Engineer: How does an antibody grip a site where a helix gives way to a loop, mixing exposed backbone with polar, charged and greasy side chains? The target is a helix-turn-helix protein from Actinomycetes, and the binder is an Fv, numbered sequentially along each chain rather than by an antibody scheme.

The target sequence is: MTWKKLDQIRRENPVTDEEEYGQAYAEASLAFELARLVYGLRTQAGLTQTELARRMGTTQSSVARWESGGSLPTIDLLDRLGRAVDVRLELVASHHDPTSSKDSPSCAVAFGAR

The starting design is: VH: EVQLEQSGAELMKPGASVKISCKATGYDFTGYLMEWIKQRPGHSLEWIGEIDPDTGSTYYNEKVKGKVTFTADASSNTAYMQLSSLTSEDSAVYYCARRSRKGVYWGQGTTLTVSS VL: DIELTQSPATLSVTPGDSVSLSCRASQSVNKFLHWYQQKSHESPRLLIKYASTRVSGIPSRFSGSGSGTDFTLSINSVETEDFGVYFCQQTNGFTWTFGGGTKLDIK

Computed backbone of the complex, before any changes:
């Protein structure tokens, strides 16, 4: 669910289910965080959207859509992005212990440029 | 090998408009963003914004909204910055620059003097 | 916007001295912090990219360190050609921002 969808729901149907509203907000926030990541990696490499699209084997409009938060990029797309801009990516999982100031050992998967 | 050659110094009156050029050689002009930077005498560098020279899409620093317009001409490998309604605050050296993961390539700068 | 605060504003030193220049960001810029030298009437010259990577052709007396919000440019045994203004720049956000500069003067 996008920010536009959340805004529309709020205006047309005032919040009556706090849990459903919170879930929609969380999904939109992740899409925008990943949009910022895609935008940041591209611009840090100094590439135009068209040139990034060429390197990834996709279209300029697809790159624009990811950067606007219009869709959630897949791990495969992030892998191709990392290869296209020569950036190593890691997916890290750490156990959170609320009774400790230190996280437990984590697992990590490297992808993109290696 | 990457070179950014800017147009020459300009002496302008308040209220006029000016167009500064930046000709790129040594790389695929439409594959990389072009940045513009302002530096007033005795001051630090100030990022003005950027242009995607393939799509023409621009992003401006909010502080210069309405003051500057970027354009690009892929057939001549040249980026342009137009400044309008000039005041003495626009007197500065203006740089074009292109970044990559290896670094940043700077133009030589264009000095603009606005004097009544 | 991410603000970069450089300190000190001016350093007066004798050739042969070693110095450290500070750059502090208002929020994390990770490693996307770069250092420039600018002499009068010249374009900025990139010295250090990504906090600590010296650009090809830059003397080894220049080094950079830091990550996140606190960054340092070190010059070991300053030479007369090193006098000028030093700027930090961040490229982590949607905009470029530059620090106010540190002027390195001969004492």
């Amino acid at each position: 669910m996008t920010w536009k969808k959340l805004d529309q729901i709020r205006r047309e149907n005032p919040v009556t289910d706090e849990e459903e509203y919170g879930q929609a907000y969380a999904e939109a926030s992740l899409a925008f965080e990943l949009a910022r990541l895609v935008y940041g990696l591209r611009t840090q490499a100094g590439l135009t959207q068209t040139e990034l699209a060429r390197r990834m084997g996709t279209t300029q409009s697809s790159v624009a859509r990811w950067e606007s938060g219009g869709s959630l990029p897949t791990i495969d797309l992030l892998d191709r992005l990392g290869r296209a801009v020569d950036v190593r990516l890691e997916l890290v999982a750490s156990h959170h212990d609320p009774t400790s100031s230190k996280d437990s050992p984590s697992c990590a998967v490297a992808f993109g440029a290696r | 090998e990457v070179q950014l050659e800017q147009s020459g110094a300009e002496l302008m009156k308040p209220g006029a408009s000016v167009k500064i050029s930046c000709k790129a050689t040594g790389y695929d002009f439409t594959g990389y963003l072009m940045e513009w930077i302002k530096q007033r005498p005795g001051h630090s560098l100030e990022w003005i914004g950027e242009i995607d020279p393939d799509t023409g899409s621009t992003y401006y620093n909010e502080k210069v909204k309405g003051k500057v317009t970027f354009t690009a001409d892929a057939s001549s490998n040249t980026a342009y910055m137009q400044l309008s309604s000039l005041t003495s605050e626009d007197s500065a050296v203006y740089y074009c620059a292109r970044r990559s993961r290896k670094g940043v390539y700077w133009g030589q700068g264009t000095t603009l003097t606005v004097s009544s | 916007d991410i603000e970069l605060t450089q300190s000190p504003a001016t350093l007066s030193v004798t050739p042969g001295d070693s110095v450290s220049l500070s750059c502090r960001a208002s929020q994390s810029v990770n490693k996307f912090l770069h250092w420039y030298q600018q002499k009068s009437h010249e374009s900025p010259r990139l010295l250090i990219k990504y906090a600590s990577t010296r650009v090809s052709g830059i003397p080894s007396r220049f080094s950079g360190s830091g990550s996140g919000t606190d960054f340092t440019l070190s010059i070991n045994s300053v030479e007369t050609e090193d006098f000028g203004v030093y700027f930090c720049q961040q490229t982590n956000g949607f905009t470029w921002t530059f620090g106010g500069g540190t002027k390195l003067d001969i004492k």

Analyst: Polar groups that give up water need new partners, and nonpolar surfaces need a close fit. At the start, VH lies along the target loop from Gly46 to Thr48, while VL meets the preceding helix. Every structure and binding effect here is computed, not measured.

Engineer: Is VH Asp54 to Gly predicted to gain affinity?

Analyst: No, predicted affinity is about the same. In CDR-H2, the aspartate hydrogen-bonds to target Thr50, whereas glycine makes no lasting contact. The salt bridge from VH Arg101 to target Asp86 also goes, so neither link appears essential. The starting design remains the running best.

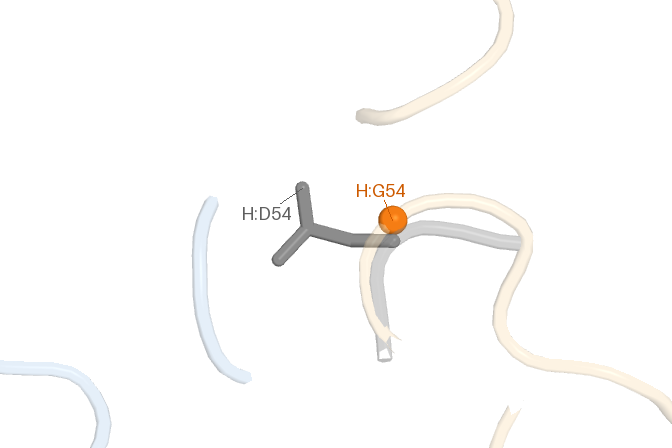
VH Asp54 to Gly is overlaid on the new pose, old side chain gray and new residue orange, with no target residue (blue in close-ups) near enough to draw. The close-ups each come from a single predicted structure, whose polar contacts are dashed; the text follows the consensus of the predictions, so the two can differ.

Engineer: With VH Tyr32 to Asp, VH Tyr59 to Asp and VL Phe94 to Leu, is modelled binding tightened or loosened?

Analyst: Greatly loosened in the prediction, so the changes are dropped. VH Tyr32 originally rests against target Leu47 and hydrogen-bonds to target Arg55. VL Phe94 leans on target Tyr39, which VH Tyr59 grazes. Removing these rings may strip away useful packing, but the candidate cannot be placed reliably, and no single change can be blamed.

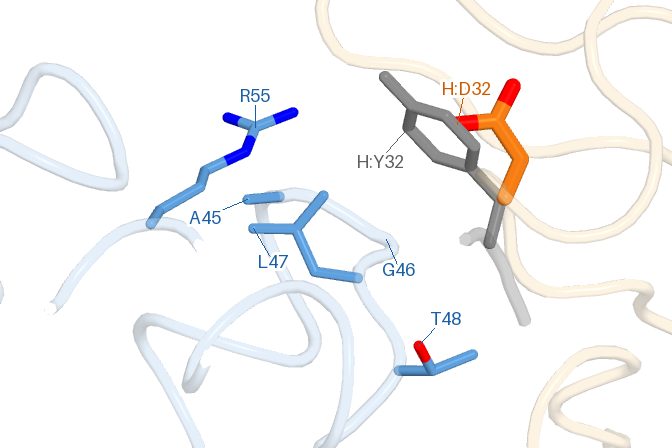
VH Tyr32 to Asp is laid onto the earlier pose beside target Ala45 through Thr48 and Arg55.

Engineer: Is a candidate with VH Gly31 to Ser, VH Arg101 to Leu and VL Asn30 to Gly expected to be a stronger binder than the running best, or a weaker one?

Analyst: A stronger predicted binder, and the new running best. In CDR-H1, Ser31 keeps the backbone hydrogen bond to target Thr48 and adds a hydrogen bond to target Glu51, whose negative charge is no longer close to VH Asp28. In CDR-H3, Leu101 trades the salt bridge with target Asp86 for nonpolar contact with target Ala45. VL position 30 has no stable contact either way. Both VH changes plausibly help, but their effects cannot be separated.

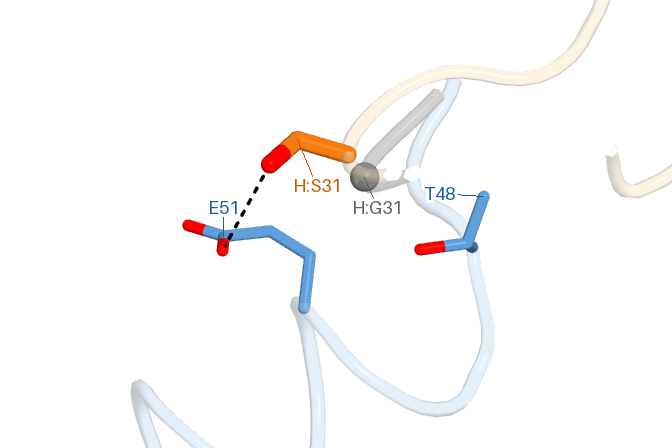
VH Gly31 to Ser is overlaid on the new pose with target Thr48 and Glu51.

Engineer: Does VH Ser100 to Phe bring a computed gain in affinity?

Analyst: No, it reduces computed affinity and is discarded. This CDR-H3 serine skims target Gln44 and Ala45, and phenylalanine only skims the latter. VH Thr55 also loses contact with target Gln60. The ring seems to add bulk without finding a pocket.

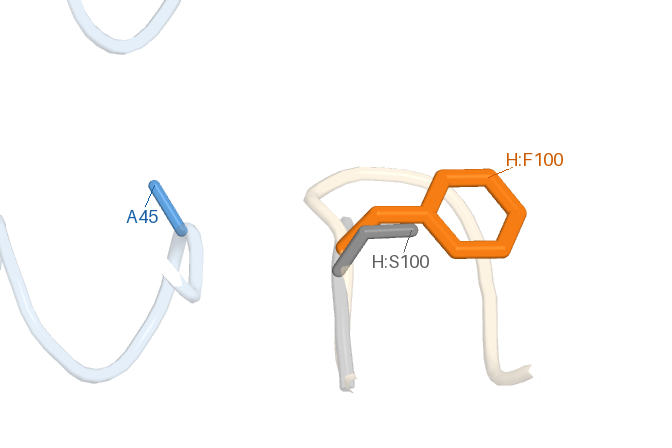
VH Ser100 to Phe appears beside target Ala45.

Engineer: Do VH Asp54 to Asn, VH Arg99 to Asn and VL Phe94 to Leu together tighten or loosen predicted binding?

Analyst: They loosen it sharply in the model, leaving no trustworthy arrangement of the complex. In the running best, which stays, VH Asp54 bonds to target Thr50, VH Arg99 bonds to the backbone of target Thr43, and VL Phe94 lies against target Trp3, Arg36 and Tyr39. Asparagine may be too short to replace arginine's reach, though that change is not isolated.

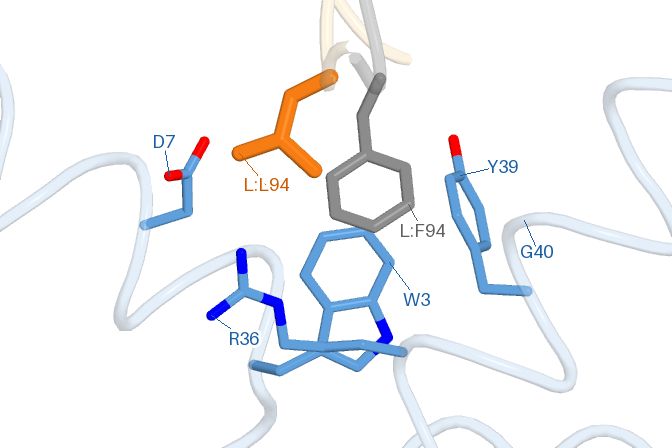
VL Phe94 to Leu is laid onto the earlier pose near target Trp3, Arg36 and Tyr39.

Engineer: Which describes VL Phe94 to Tyr, a stronger predicted binder or a weaker one?

Analyst: Neither; it is expected to bind equivalently, so phenylalanine stays. The CDR-L3 ring keeps target Trp3 but leaves target Arg36 and Tyr39, forming hydrogen bonds to target Asp7 and Arg11. The new polar contacts may simply offset the lost packing.

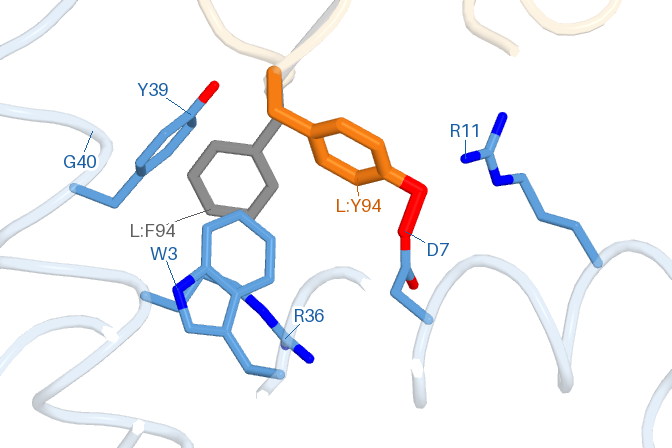
VL Phe94 to Tyr is shown with target Trp3, Asp7, Arg11, Arg36 and Tyr39.

Engineer: Is VH Tyr59 to His a gain-of-affinity change in the model?

Analyst: No, modelled affinity is essentially unchanged, and tyrosine is retained. Histidine turns a glancing CDR-H2 contact with target Tyr39 into a hydrogen bond. That bond may only repay the cost of displacing water.

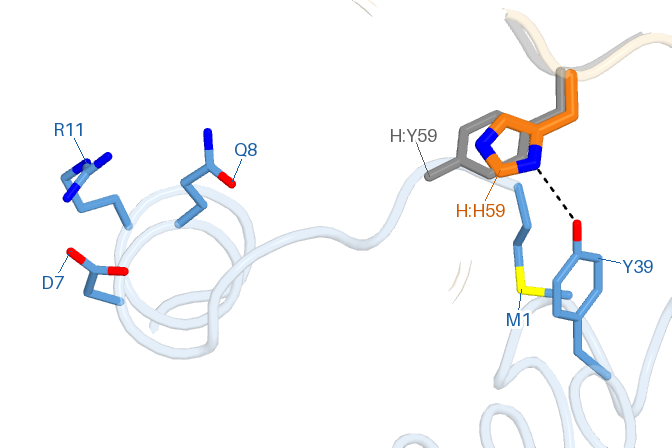
VH Tyr59 to His is shown with target Asp7, Arg11 and Tyr39.

Engineer: With VH Ser31 to Thr, is computed binding tightened or loosened?

Analyst: Seemingly neither, by the prediction, so serine stays. Threonine keeps the backbone bond to target Thr48 and still touches target Glu51, but loses the hydrogen bond to it. That bond therefore looks dispensable.

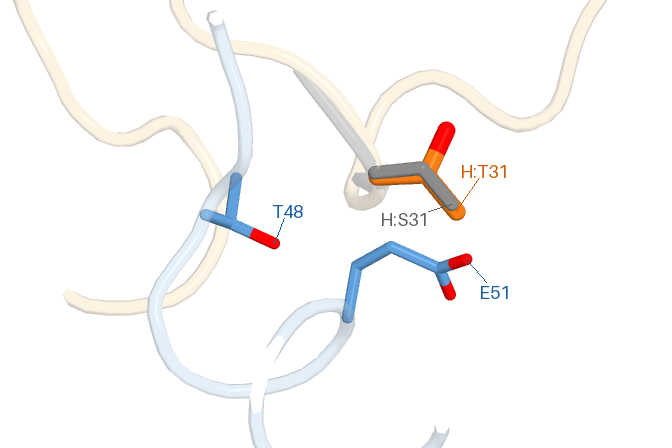
VH Ser31 to Thr appears beside target Thr48 and Glu51.

Engineer: Take Ser31 to Lys, Tyr32 to Ser and Pro53 to Thr, all in VH. Is that a stronger or weaker predicted binder?

Analyst: Neither; it is predicted to match the running best and is not adopted. VH Lys31 keeps the backbone bond to target Thr48 but brings positive charge near target Arg54. VH Ser32 gives up packing against target Leu47, and VH Thr53 scarcely reaches target Thr48. New contacts may compensate: VH Asp52 forms a salt bridge with target Arg42, while VH Glu50 and Asp54 meet target Thr43 and Thr48, respectively.

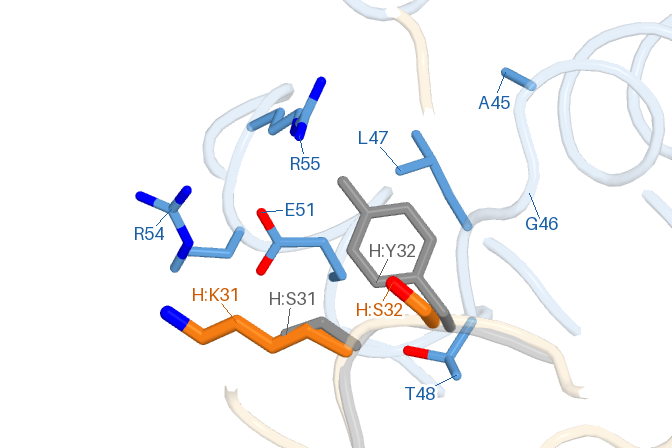
VH Ser31 to Lys and Tyr32 to Ser are shown with target Leu47, Thr48, Glu51, Arg54 and Arg55.

Engineer: Is VH Ser31 to Tyr expected to improve affinity?

Analyst: No, expected affinity falls, and serine stays. Tyrosine preserves the backbone bond to target Thr48 and touches target Glu51 without hydrogen-bonding to it. Threonine does the same at no cost, so the contacts do not explain the drop. Perhaps a rigid aromatic ring is harder to accommodate.

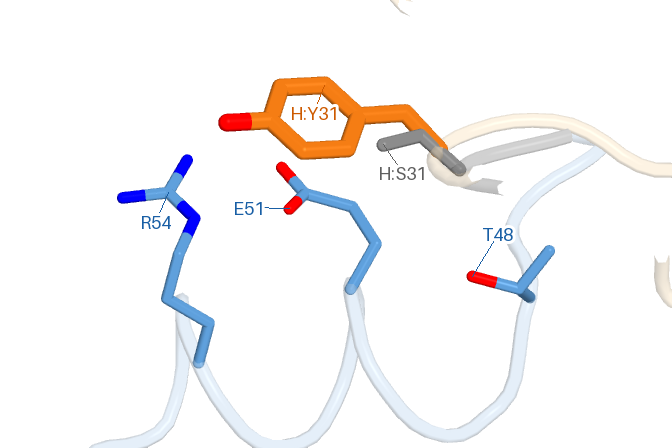
VH Ser31 to Tyr appears with target Thr48, Glu51 and Arg54.

Engineer: With VH Tyr32 to Ile, VH Asp52 to Val and VH Thr55 to Pro, does modelled binding tighten or loosen?

Analyst: It loosens greatly in the model, with no dependable placement, and the candidate is set aside. Beforehand, VH Tyr32 covers target Leu47, VH Asp52 bonds to the backbone of target Gln49, and VH Thr55 touches target Gln60. Valine's side chain cannot hydrogen-bond, and proline may distort CDR-H2, but either explanation is conjecture.

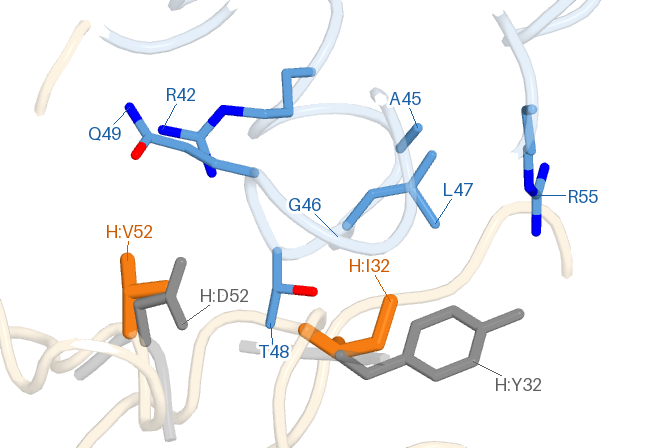
VH Tyr32 to Ile and Asp52 to Val are laid onto the earlier pose near target Arg42, Leu47, Thr48, Gln49 and Arg55.

Engineer: Does VL Phe32 to Ser make a stronger or a weaker computed binder?

Analyst: Neither; computed binding is comparable, and phenylalanine remains. The CDR-L1 ring rests on target Gln44, which serine hardly reaches. That packing apparently contributes little here.

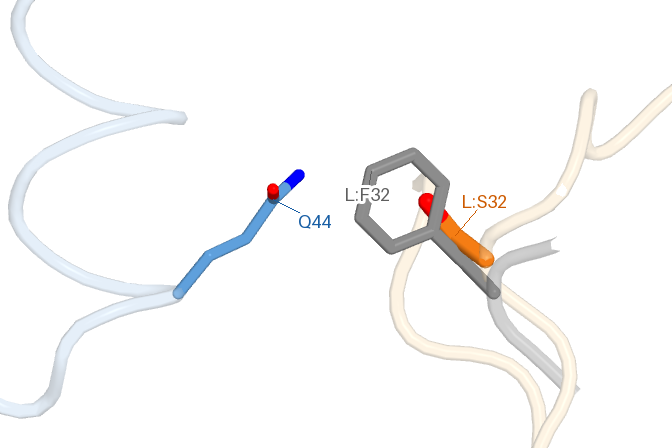
VL Phe32 to Ser is shown beside target Gln44.

Engineer: Is VL Trp96 to Lys a predicted gain in affinity?

Analyst: Yes, predicted affinity improves, making this the running best. The CDR-L3 tryptophan has no persistent target contact, whereas lysine lies against target Thr43 and hydrogen-bonds to it. A flexible chain with a donor at its tip seems to suit this polar spot. Other shifts may contribute: VL Tyr50 bonds to target Gln44, VL Phe32 reaches target Val87, and VH Ser31 adds a backbone hydrogen bond to target Thr48, although VH Glu50 loses its bond to target Tyr39.

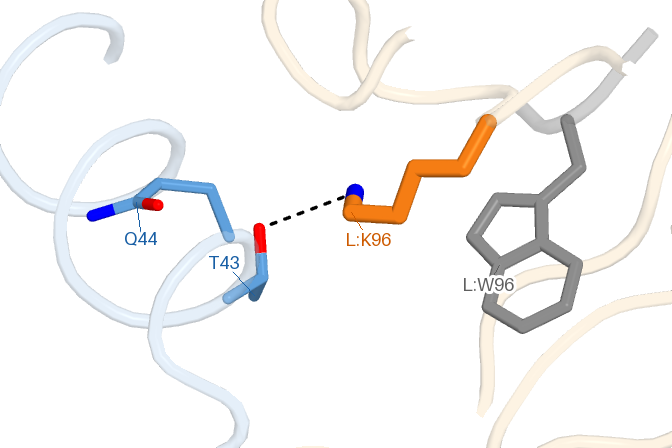
VL Trp96 to Lys appears with target Thr43 and Gln44.

Engineer: With VL Phe94 to Leu alone, is expected binding tightened or loosened?

Analyst: Apparently neither, in the model, so phenylalanine is kept. Its ring covers target Arg36, Tyr39 and Gly40, while leucine meets target Trp3 and Tyr39. This suggests that the earlier steep losses involving this leucine owe more to the accompanying changes, though the background now differs.

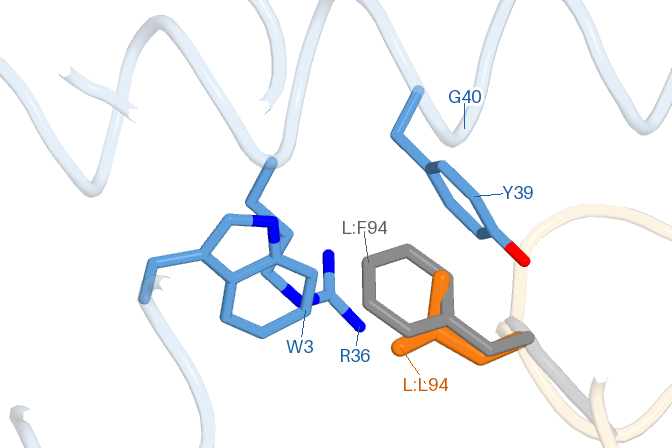
VL Phe94 to Leu is shown with target Trp3, Arg36, Tyr39 and Gly40.

Engineer: Is the VH Thr30 to Val candidate predicted to be stronger or weaker?

Analyst: Neither; predicted binding is equivalent, and threonine stays. Both residues make a backbone hydrogen bond to target Thr48, which probably explains why the swap matters little.

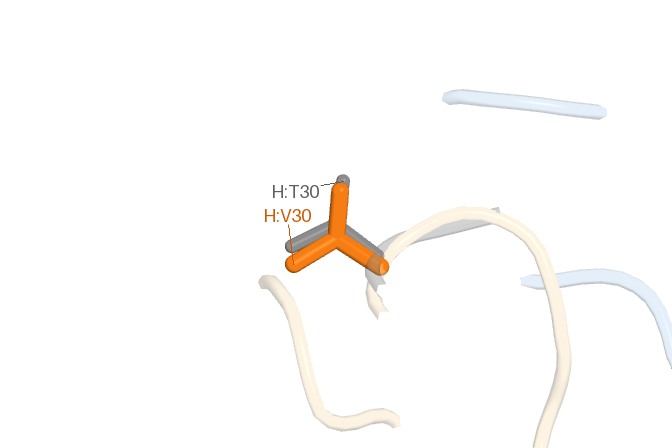
VH Thr30 to Val is shown with no target residue close enough to draw.

Engineer: Do VH Thr55 to Asp, VH Leu101 to Tyr and VL Phe94 to Leu raise modelled affinity?

Analyst: No, they lower it in the model, and none is kept. VH position 101 shifts from target Ala45 and Val85 to target Val85 and Asp86. VL Leu94 holds only target Tyr39. VH Asp55 merely brushes target Gln49, whose backbone loses its bond from VH Asp52. That lost bond or the altered packing could be responsible.

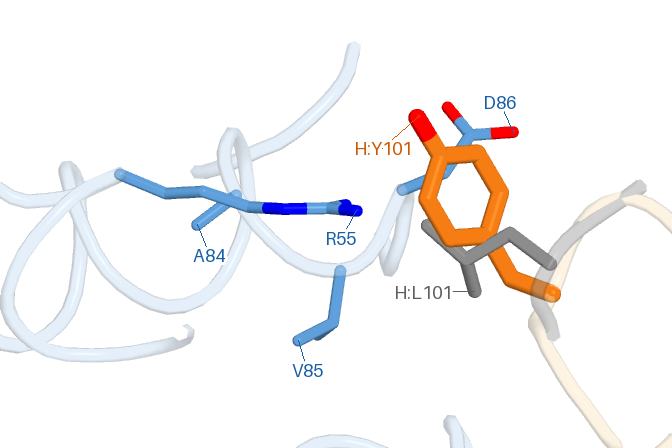
VH Leu101 to Tyr is overlaid on the new pose with target Arg55, Ala84, Val85 and Asp86.

Engineer: With VH Leu33 to Arg, is predicted binding tightened or loosened?

Analyst: Loosened, by the look of the prediction, so leucine stays. Both CDR-H1 residues lie against target Thr43 and Gly46 through Thr48, pairing backbones with target Gly46. Arginine, however, puts positive charge near target Arg42, and VH Arg99 loses its bonds to the backbone of target Thr43 and Gln44, settling against target Gly46. Repulsion and that disturbance are the likely costs.

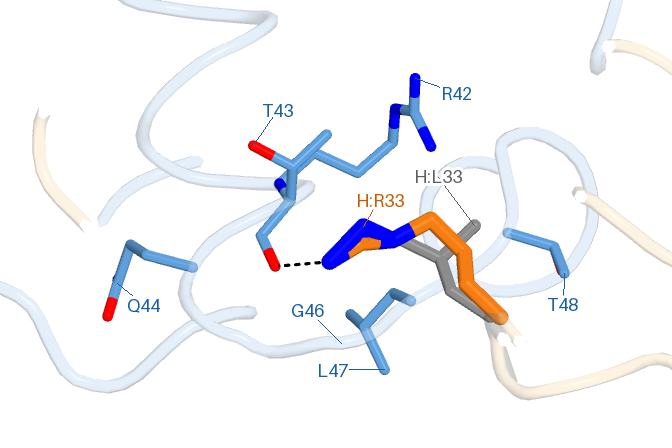
VH Leu33 to Arg is shown with target Arg42, Thr43, Gln44 and Gly46 through Thr48.

Engineer: Do VH Ser31 to Arg, VL Phe32 to Tyr and VL Thr91 to Ile give a stronger or weaker expected binder?

Analyst: Neither; expected binding is about equal, and the running best stands. VH Arg31 keeps the backbone bonds to target Thr48 and forms a salt bridge with target Glu51, but approaches the like charge of target Arg54. Both new VL residues still touch target Gln44, yet VL Tyr32 loses target Val87 and VL Tyr50 loses its bond to target Gln44. Gains and losses may cancel.

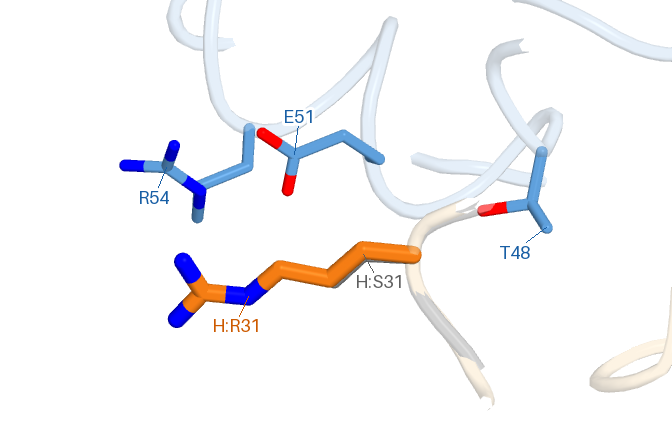
VH Ser31 to Arg appears with target Thr48, Glu51 and Arg54.

Engineer: Which design is best overall?

Analyst: The one carrying VH Gly31 to Ser, VH Arg101 to Leu, VL Asn30 to Gly and VL Trp96 to Lys. It is predicted to bind far better than the start, with a confidently modelled interface.

Its sequence is: VH: EVQLEQSGAELMKPGASVKISCKATGYDFTSYLMEWIKQRPGHSLEWIGEIDPDTGSTYYNEKVKGKVTFTADASSNTAYMQLSSLTSEDSAVYYCARRSLKGVYWGQGTTLTVSS VL: DIELTQSPATLSVTPGDSVSLSCRASQSVGKFLHWYQQKSHESPRLLIKYASTRVSGIPSRFSGSGSGTDFTLSINSVETEDFGVYFCQQTNGFTKTFGGGTKLDIK

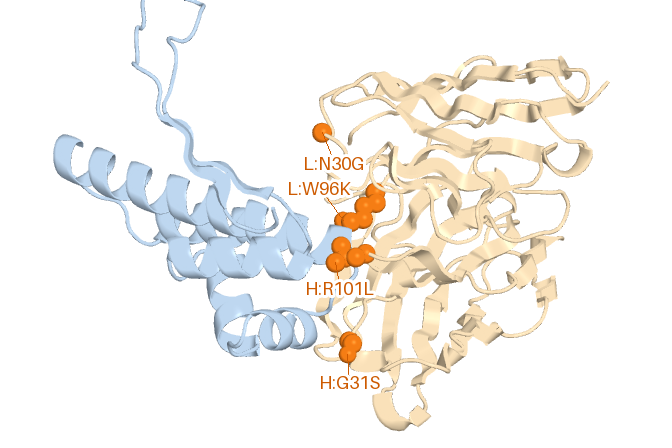
The final complex shows the target in pale blue and the binder in pale orange, with side chains that differ from the start as orange spheres.

Engineer: What does this target want from a binder?

Analyst: The predictions favor a grip on its backbone. VH positions 30, 31 and 33 use backbone hydrogen bonds to hold target Gly46 and Thr48, while VH Asp52 and Arg99 reach the main chain on either side of that loop. Serine or threonine suits VH 31, and an uncharged leucine suits VH 33. Leucine at VH 101 fits target Ala45 and Val85, though its benefit is not isolated. Along the helix, the predictions favor lysine at VL 96 to engage target Thr43, and accept an aromatic residue or leucine at VL 94.

They disfavor tyrosine at VH 31, phenylalanine at VH 100 and arginine at VH 33, as well as the combinations that replace VH Asp52 or Arg99. An added hydrogen bond or salt bridge often brings no predicted gain, so each is best weighed against nearby charges and the contacts it displaces.